Client: The site is a mostly helical surface where acidic side chains crowd around a few hydrophobic ones. How does a binder cover the greasy parts without leaving buried charges unpaired?

The target, an Aeromonas HPt domain-containing protein: MYMKEDVILFLTELKIKTDEFDSIINNGIKKNAGNPDTEIQSLIASLDDVKNAIFNANAIISSILIKYSENDLSAIVGIDDEINNLTRFEEVIHKMKGPLVAIFNN

The starting nanobody, numbered sequentially rather than by an antibody scheme: QVQLQESGGGLVQPGGSLRLSCAASGFTISSYSMRWYRQAPGEEREFVAFILSESGRTNYADSVKGRFTISRDNGKNTLYLQMNSLKPEDTAVYFCVASRGPKPSSWGQGTQVTVSS

Folding the sequences together gives this model.
């Protein structure tokens, strides 16, 4: 279904986006350390799951990029499902970024 | 309608320069990862450069690194490719591409670049 070059470019772009999003989360947590607002504390606690999702996404991206350097796209079992999952992940981080920055800075 | 229109191609001598433009309508280019591709006669399309929608980070094919610069002007909704130190191997039709997912979302019609003495 997907062309190899398109997938490589998408994953390259996504890796940059996930690193930027991880930095936003880490900086926001630091900025709000000791903030007594219980809603902010609850948000920070919930971001552990998001950080785990970022770590897992990065591992999957790296695995696919390594396999591409060694193999044709068709040789990667479940590749279409993984690309679809990463596409949904990109959509989620895109929608979360603005609101999250706003919350951390106010 | 979403449209991408390339311009600025032409005939140029080796070592020369060109600046390609890609005017976008129907969408905001800052919302997309924007790419340049090229295709020489009888060849498959190849990636040239991209610029990311949010950070503005750029990346280049090894064959053009150091010679080409991708940029955008969000106020004019226009993507650019500055091509310096042109070589006969750069001869191709150049395409502007908007992408958000693993498949390109929109392609321009292309502009011909010919590098020949």
């Amino acid at each position: 279904m997907y062309m190899k070059e398109d997938v490589i470019l998408f994953l390259t772009e996504l890796k940059i986006k996930t690193d930027e999003f991880d930095s936003i989360i880490n900086n926001g947590i630091k900025k709000n350390a000791g903030n007594p607002d219980t809603e902010i504390q609850s948000l920070i606690a919930s971001l552990d799951d998001v950080k785990n999702a970022i770590f897992n996404a990065n591992a999957i991206i790296s695995s696919i990029l390594i396999k591409y350097s060694e193999n044709d796209l068709s040789a990667i079992v479940g590749i279409d499902d993984e690309i679809n999952n990463l596409t949904r992940f990109e959509e989620v981080i895109h929608k979360m970024k603005g609101p999250l920055v706003a919350i951390f800075n106010n | 309608q979403v449209q991408l229109q390339e311009s600025g191609g032409g005939l140029v001598q080796p070592g020369g320069s060109l600046r390609l433009s890609c005017a976008a309508s129907g969408f905001t280019i800052s919302s997309y990862s924007m790419r340049w591709y090229r295709q020489a006669p009888g060849e498959e399309r190849e990636f040239v450069a991209f610029i990311l929608s949010e950070s503005g980070r750029t990346n280049y094919a090894d064959s053009v690194k150091g010679r080409f610069t991708i940029s955008r002007d969000n106020g004019k909704n226009t993507l650019y490719l500055q091509m310096n130190s042109l070589k006969p191997e750069d001869t191709a039709v150049y395409f502007c591409v908007a992408s958000r997912g693993p498949k390109p979302s929109s392609w321009g019609q292309g502009t011909q670049v010919t590098v020949s003495s």

Consultant: That depends on which binder side chain meets which patch. All the structures and outcomes here are computed, not measured. Each mutant is compared with the reference, the best design so far.

Client: The binder's Arg57, in CDR2, lies against target Ile16 and forms a salt bridge with Glu20. Verdict on Arg57→Ile?

Consultant: Predicted to be neutral, so the reference stays. Isoleucine keeps the Ile16 contact and gives up the salt bridge, which suggests that this charge pair is worth little overall.

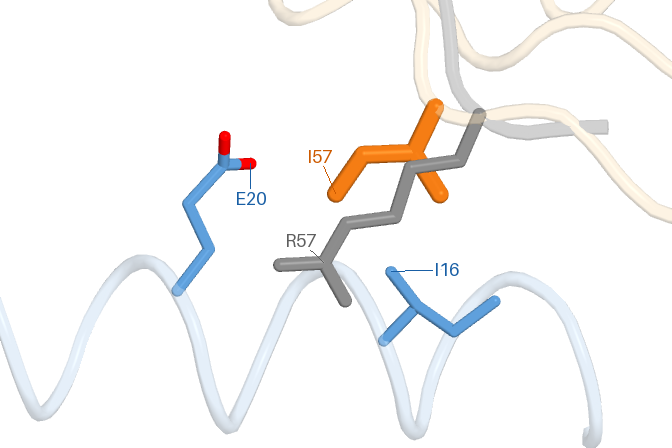
Arg57→Ile beside target Ile16 and Glu20, with the old side chain gray, the new one orange and target residues blue. The close-ups each come from a single predicted structure, whose polar contacts are dashed; the text follows the consensus of the predictions, so the two can differ.

Client: Also in CDR2, Phe50 rests on target Thr12 and Glu13, and Leu52 on Glu13 and Ile16. How does Phe50→Tyr/Leu52→His affect the favourability of binding?

Consultant: It is predicted to go down, and no reliable pose emerges. Both substitutions add polar atoms to nonpolar contacts, but this mutant cannot apportion the blame.

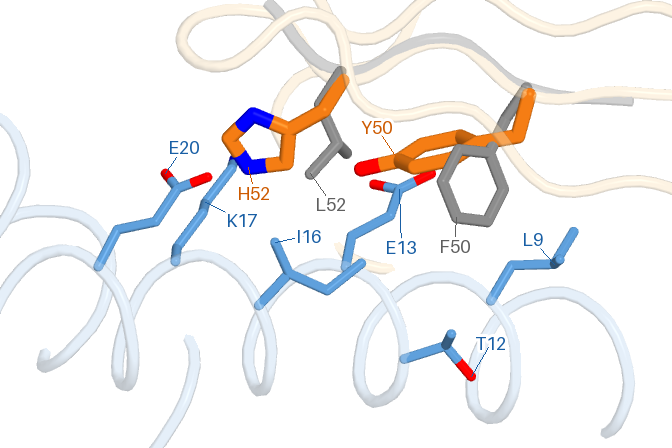
Phe50→Tyr/Leu52→His laid onto the earlier design's pose, near target Thr12, Glu13 and Ile16.

Client: Back to Arg57, with its contacts to target Ile16 and Glu20. Is Arg57→Thr a poorer binder than the reference?

Consultant: No, it is predicted to be better, and it becomes the reference. Threonine touches Ile16 and hydrogen-bonds to Glu20. It plausibly serves both neighbours, as isoleucine cannot, with less flexibility to lose than arginine.

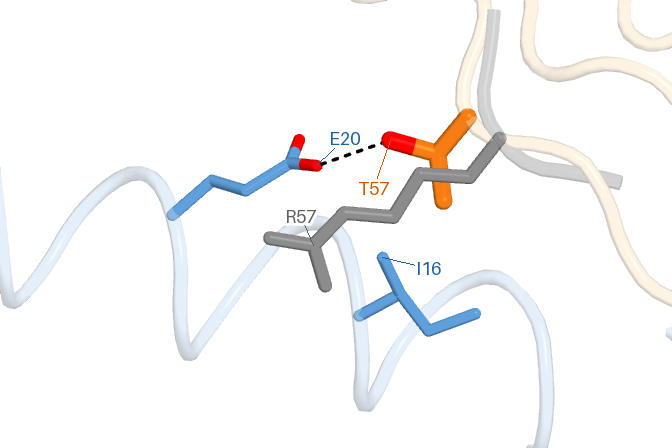
Arg57→Thr with target Ile16 and Glu20.

Client: In this reference, Leu52 sits against target Glu13, Ile16 and Lys17. Does Leu52→Ile raise, lower or preserve binding?

Consultant: The prediction is that it preserves it, so leucine stays. Isoleucine meets the same residues, while binder Arg100 picks up a hydrogen bond to target His94. Either branching pattern seems to fit.

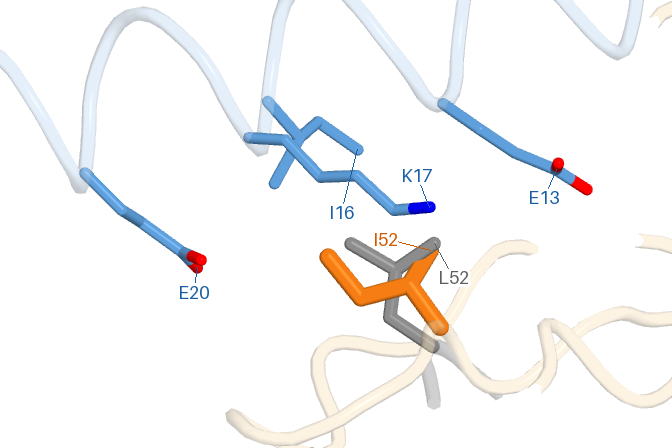
Leu52→Ile among target Glu13, Ile16 and Lys17.

Client: Arg35, in CDR1, leans on target Leu9 and pairs with Glu13, while Thr57 contacts Ile16 and Glu20. Verdict on Arg35→Leu/Thr57→Ala?

Consultant: Strongly detrimental in the model, with no dependable placement on the target. Leucine cannot balance Glu13's charge, and alanine cannot hydrogen-bond to Glu20. Either loss, or both, could be responsible.

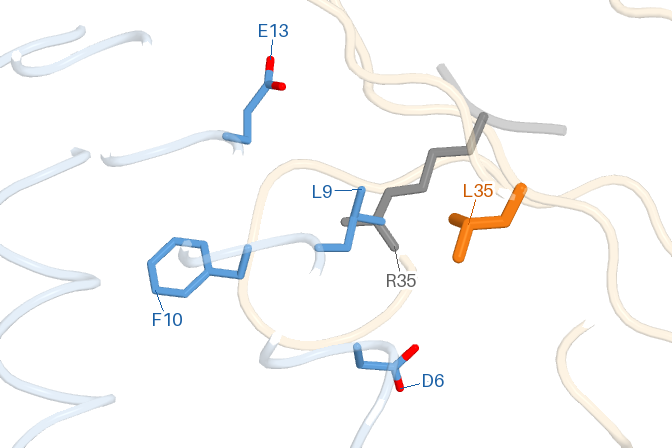
Arg35→Leu near target Asp6, Leu9, Phe10 and Glu13.

Client: What does Leu52→Gln, at that contact with target Glu13, Ile16 and Lys17, do to the favourability of binding?

Consultant: Computed favourability drops sharply, and the pose becomes uncertain. Although glutamate and lysine end in charges, their stems are hydrocarbon. With Ile16 they probably form a greasy patch that poorly compensates an amide for losing its water.

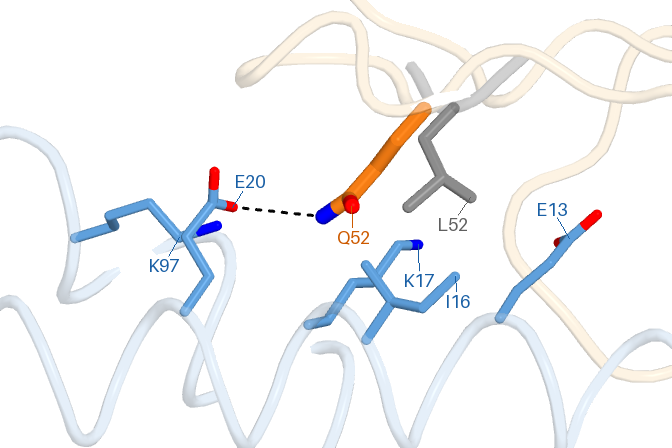
Leu52→Gln near target Glu13, Ile16, Lys17 and Glu20.

Client: Pro102, in CDR3, nestles against target Tyr2, Phe10, Ile83 and Thr87. Is Pro102→Val a poorer binder?

Consultant: Yes, it is expected to be poorer. Valine keeps Tyr2 and Phe10 but trades Ile83 and Thr87 for Asp6 and Val7. Proline's ring restricts the backbone and may hold the loop where it can reach both target helices.

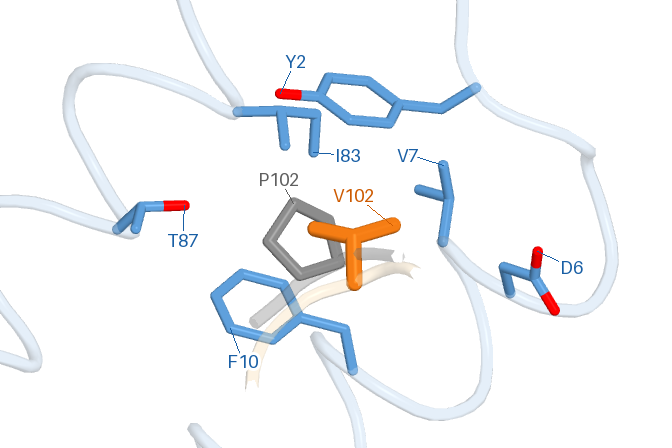
Pro102→Val with target Tyr2, Asp6, Val7, Phe10, Ile83 and Thr87.

Client: Ser55, in CDR2, hydrogen-bonds to target Glu20. Does Ser55→Val raise, lower or preserve binding?

Consultant: It lowers predicted binding greatly, leaving no convincing pose. Valine puts nonpolar bulk beside a carboxylate that had a hydroxyl partner, and its branching may also strain the loop.

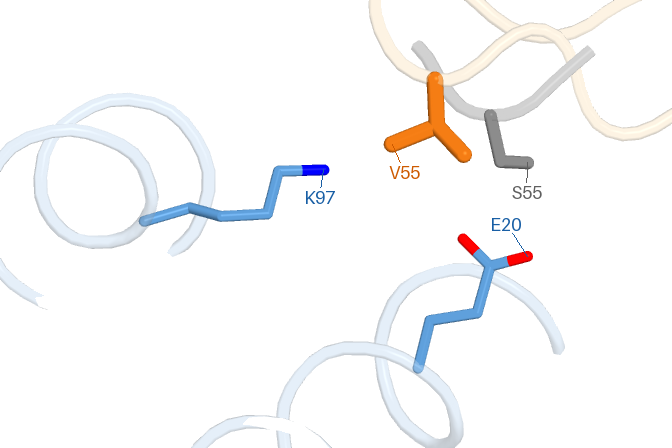
Ser55→Val near target Glu20 and Lys97.

Client: Gly101, in CDR3, only grazes target Phe10. Verdict on Gly101→Arg?

Consultant: Predicted to be severely detrimental, with no settled binding arrangement. So faint a contact does not explain that. The loop may need glycine's backbone freedom, or may lack room for a long side chain.

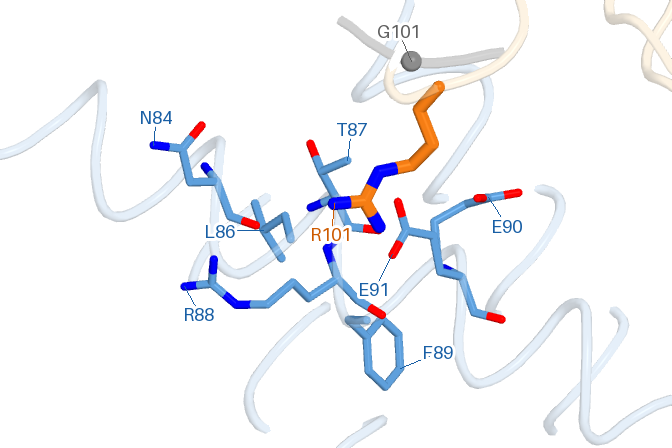
Gly101→Arg laid onto the earlier design's pose, near target Thr87, Glu90 and Glu91.

Client: Leu52 still touches target Glu13, Ile16 and Lys17, while Ser99 in CDR3 has no lasting contact. How does Leu52→Ile/Ser99→Tyr affect the favourability of binding?

Consultant: It goes up in the prediction, and both substitutions enter the reference. Ile52 keeps leucine's contacts, and Tyr99 hydrogen-bonds to target Asp6. Binder Phe50 gains a contact with target Leu9 and binder Ser53 a hydrogen bond to Lys17, while the binder's Tyr37 and Pro104 lose their contacts with Leu9 and Asp6, respectively. Since Leu52→Ile alone is neutral, tyrosine is the likely source of the gain, carrying a hydroxyl farther than serine can.

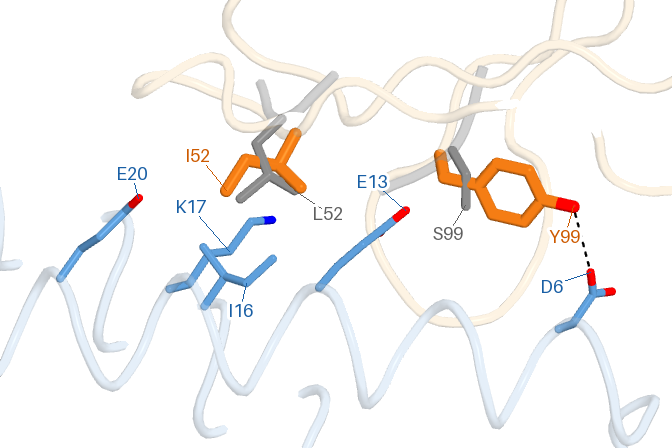
Leu52→Ile/Ser99→Tyr with target Asp6, Glu13, Ile16 and Lys17.

Client: Arg35 contacts target Leu9 and Glu13, and Pro102 now touches Tyr2, Phe10 and Ile83. Is Arg35→Lys/Pro102→Met a poorer binder?

Consultant: Yes, far poorer by prediction, and without a trustworthy pose. Lysine keeps the charge but lacks arginine's broad hydrogen-bonding head, and methionine lacks proline's rigidity. Their effects cannot be separated here.

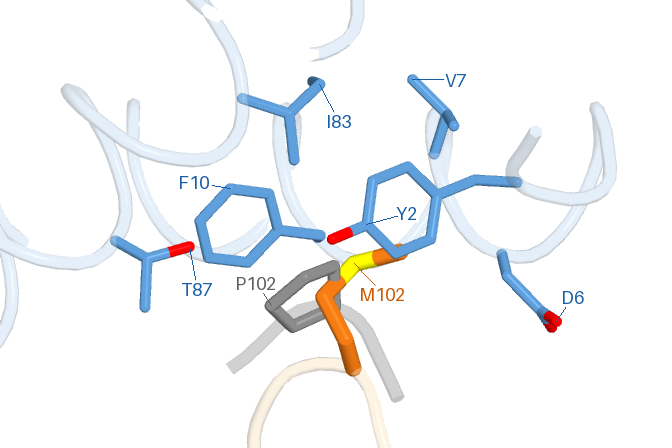
Pro102→Met near target Tyr2, Phe10, Ile83 and Thr87.

Client: Lys103, in CDR3, lies against target Tyr2. Does Lys103→Arg raise, lower or preserve binding?

Consultant: Modelled binding is preserved, and lysine stays. Arginine also rests on Tyr2, and either long, positive side chain presumably suits the aromatic ring.

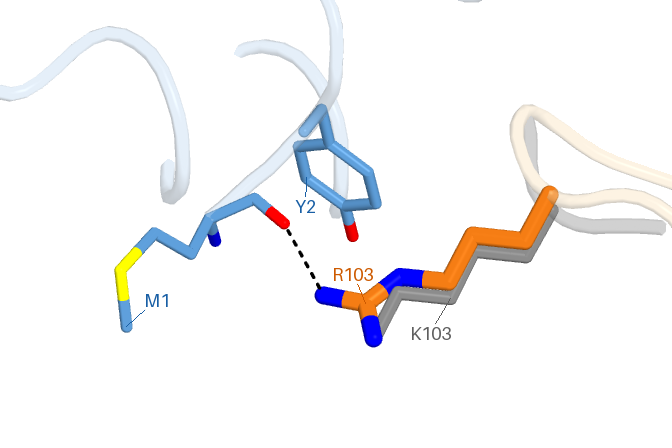
Lys103→Arg beside target Met1 and Tyr2.

Client: Ile52 covers target Glu13, Ile16 and Lys17. Verdict on Ile52→Val?

Consultant: Neutral in the prediction, so isoleucine remains. The shorter valine lets go of Glu13 but keeps Ile16 and Lys17, and binder Arg100 settles against target His94. Hydrophobic character seems to matter more here than exact length.

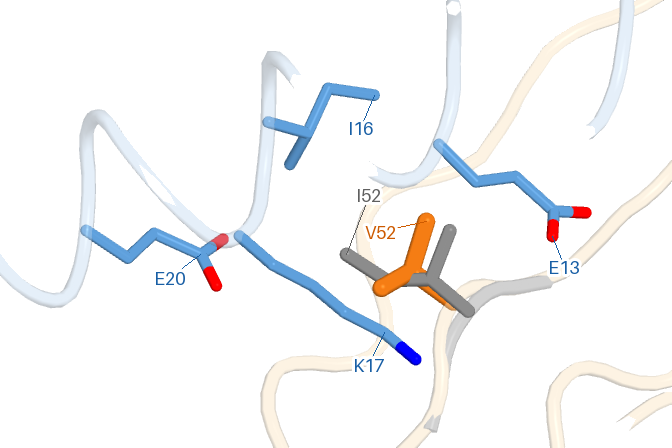
Ile52→Val with target Glu13, Ile16 and Lys17.

Client: Phe50 now spans target Leu9, Thr12, Glu13 and Ile16, and Pro102 meets Tyr2, Phe10 and Ile83. What does Phe50→Tyr/Pro102→Ser do to the favourability of binding?

Consultant: It falls steeply in the model, and no pose is well supported. Each substitution brings a hydroxyl to a largely nonpolar contact, and serine also frees the backbone. Neither can be singled out.

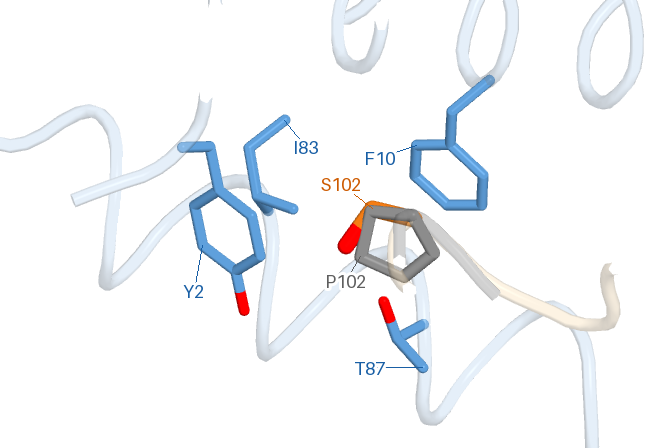
Pro102→Ser near target Tyr2, Phe10, Ile83 and Thr87.

Client: Is Ile52→His, on its own against target Glu13, Ile16 and Lys17, a poorer binder?

Consultant: Yes, it is predicted to be much poorer, with no credible pose. Histidine is flat and polar. Together with the glutamine result, this suggests that the patch favors aliphatic side chains.

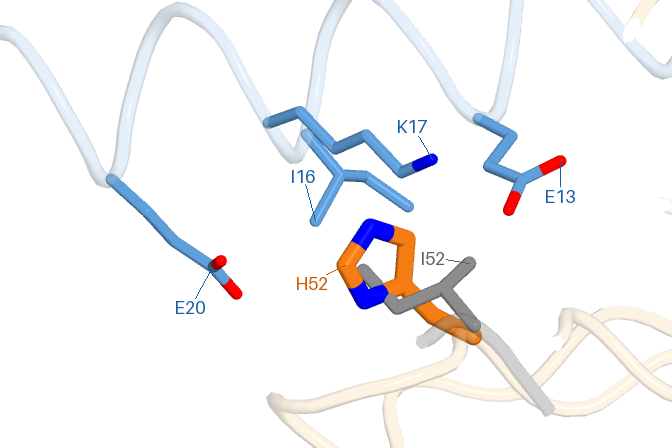
Ile52→His near target Glu13, Ile16, Lys17 and Glu20.

Client: Tyr99 hydrogen-bonds to target Asp6, and Lys103 rests on Tyr2. Does Tyr99→Ile/Lys103→Asn raise, lower or preserve binding?

Consultant: It is expected to lower it. Ile99 loses the Asp6 bond and only brushes target Glu13, while Asn103 still touches Tyr2. The hydrogen bonds from binder Ser33 to Glu13 and from binder Ser53 to Lys17 also disappear. The missing tyrosine hydroxyl is a plausible cause, though asparagine may contribute.

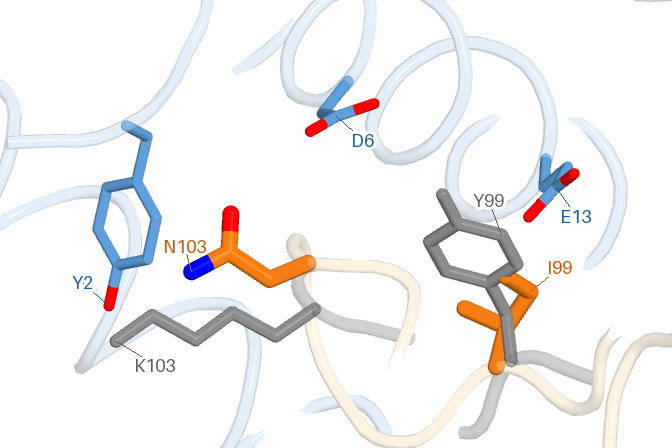
Tyr99→Ile/Lys103→Asn with target Tyr2, Asp6 and Glu13.

Client: Ser33, in CDR1, hydrogen-bonds to target Glu13. Verdict on Ser33→Asn?

Consultant: Predicted to be beneficial, and it becomes the reference. Asparagine lies against Glu13 and hydrogen-bonds to both it and Lys17. An amide can donate to a carboxylate while accepting from a lysine, which probably suits this pair. Binder Arg100 also gains a salt bridge to target Glu91 and a hydrogen bond to His94.

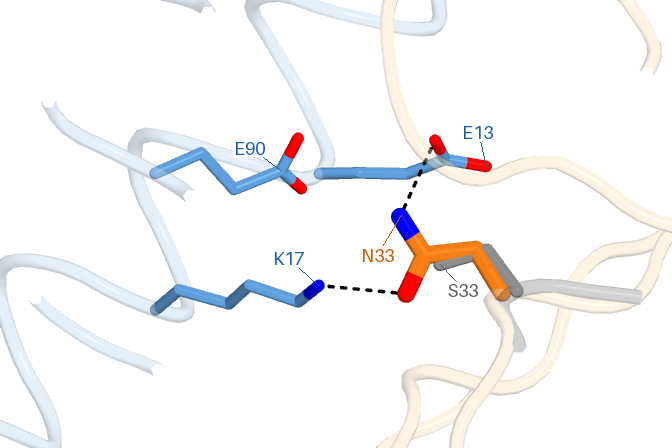
Ser33→Asn with target Glu13, Lys17 and Glu90.

Client: Which design comes out best overall?

Consultant: The one carrying Ser33→Asn/Leu52→Ile/Arg57→Thr/Ser99→Tyr. It is predicted to bind far better than the start, although confidence in its modelled interface is only moderate.

Its sequence: QVQLQESGGGLVQPGGSLRLSCAASGFTISSYNMRWYRQAPGEEREFVAFIISESGTTNYADSVKGRFTISRDNGKNTLYLQMNSLKPEDTAVYFCVAYRGPKPSSWGQGTQVTVSS

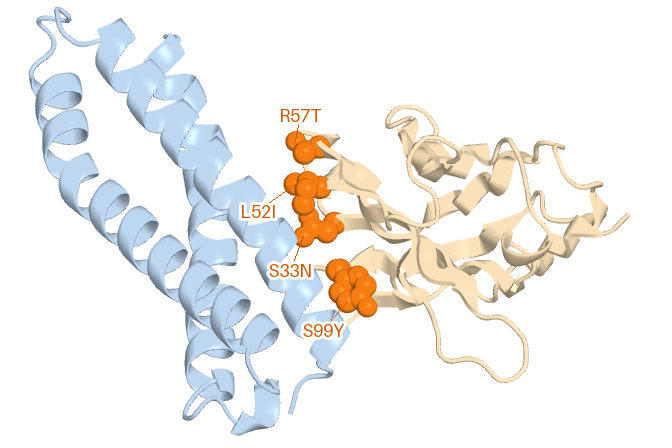
The whole final complex, with the target pale blue, the binder pale orange and side chains that differ from the start as orange spheres.

Client: So what does this target want from a binder?

Consultant: The predictions favor nonpolar contacts along the target helix bearing Leu9 and Ile16, flanked by well-placed polar partners. The binder's Tyr37, Phe47 and Phe50 cover Leu9, and position 52 needs an aliphatic side chain over Ile16, with leucine, isoleucine and valine all serving. In CDR3, the predictions favor Gly101 and Pro102, the proline lying against target Tyr2, Phe10, Ile83 and Thr87. Position 103 accepts lysine or arginine.

For the target's charges, neutral hydrogen-bonding groups do well: binder Asn33 for Glu13 and Lys17, Ser55 and Thr57 for Glu20, and Tyr99 for Asp6. Binder Arg35 supplies salt bridges to Asp6 and Glu13, and Arg100 one to Glu91. Keeping Arg35 and Phe50 looks prudent, though their replacements appear only in double mutants.

The predictions argue against glutamine or histidine at binder position 52, valine at 55, arginine at 101, and giving up the proline at 102.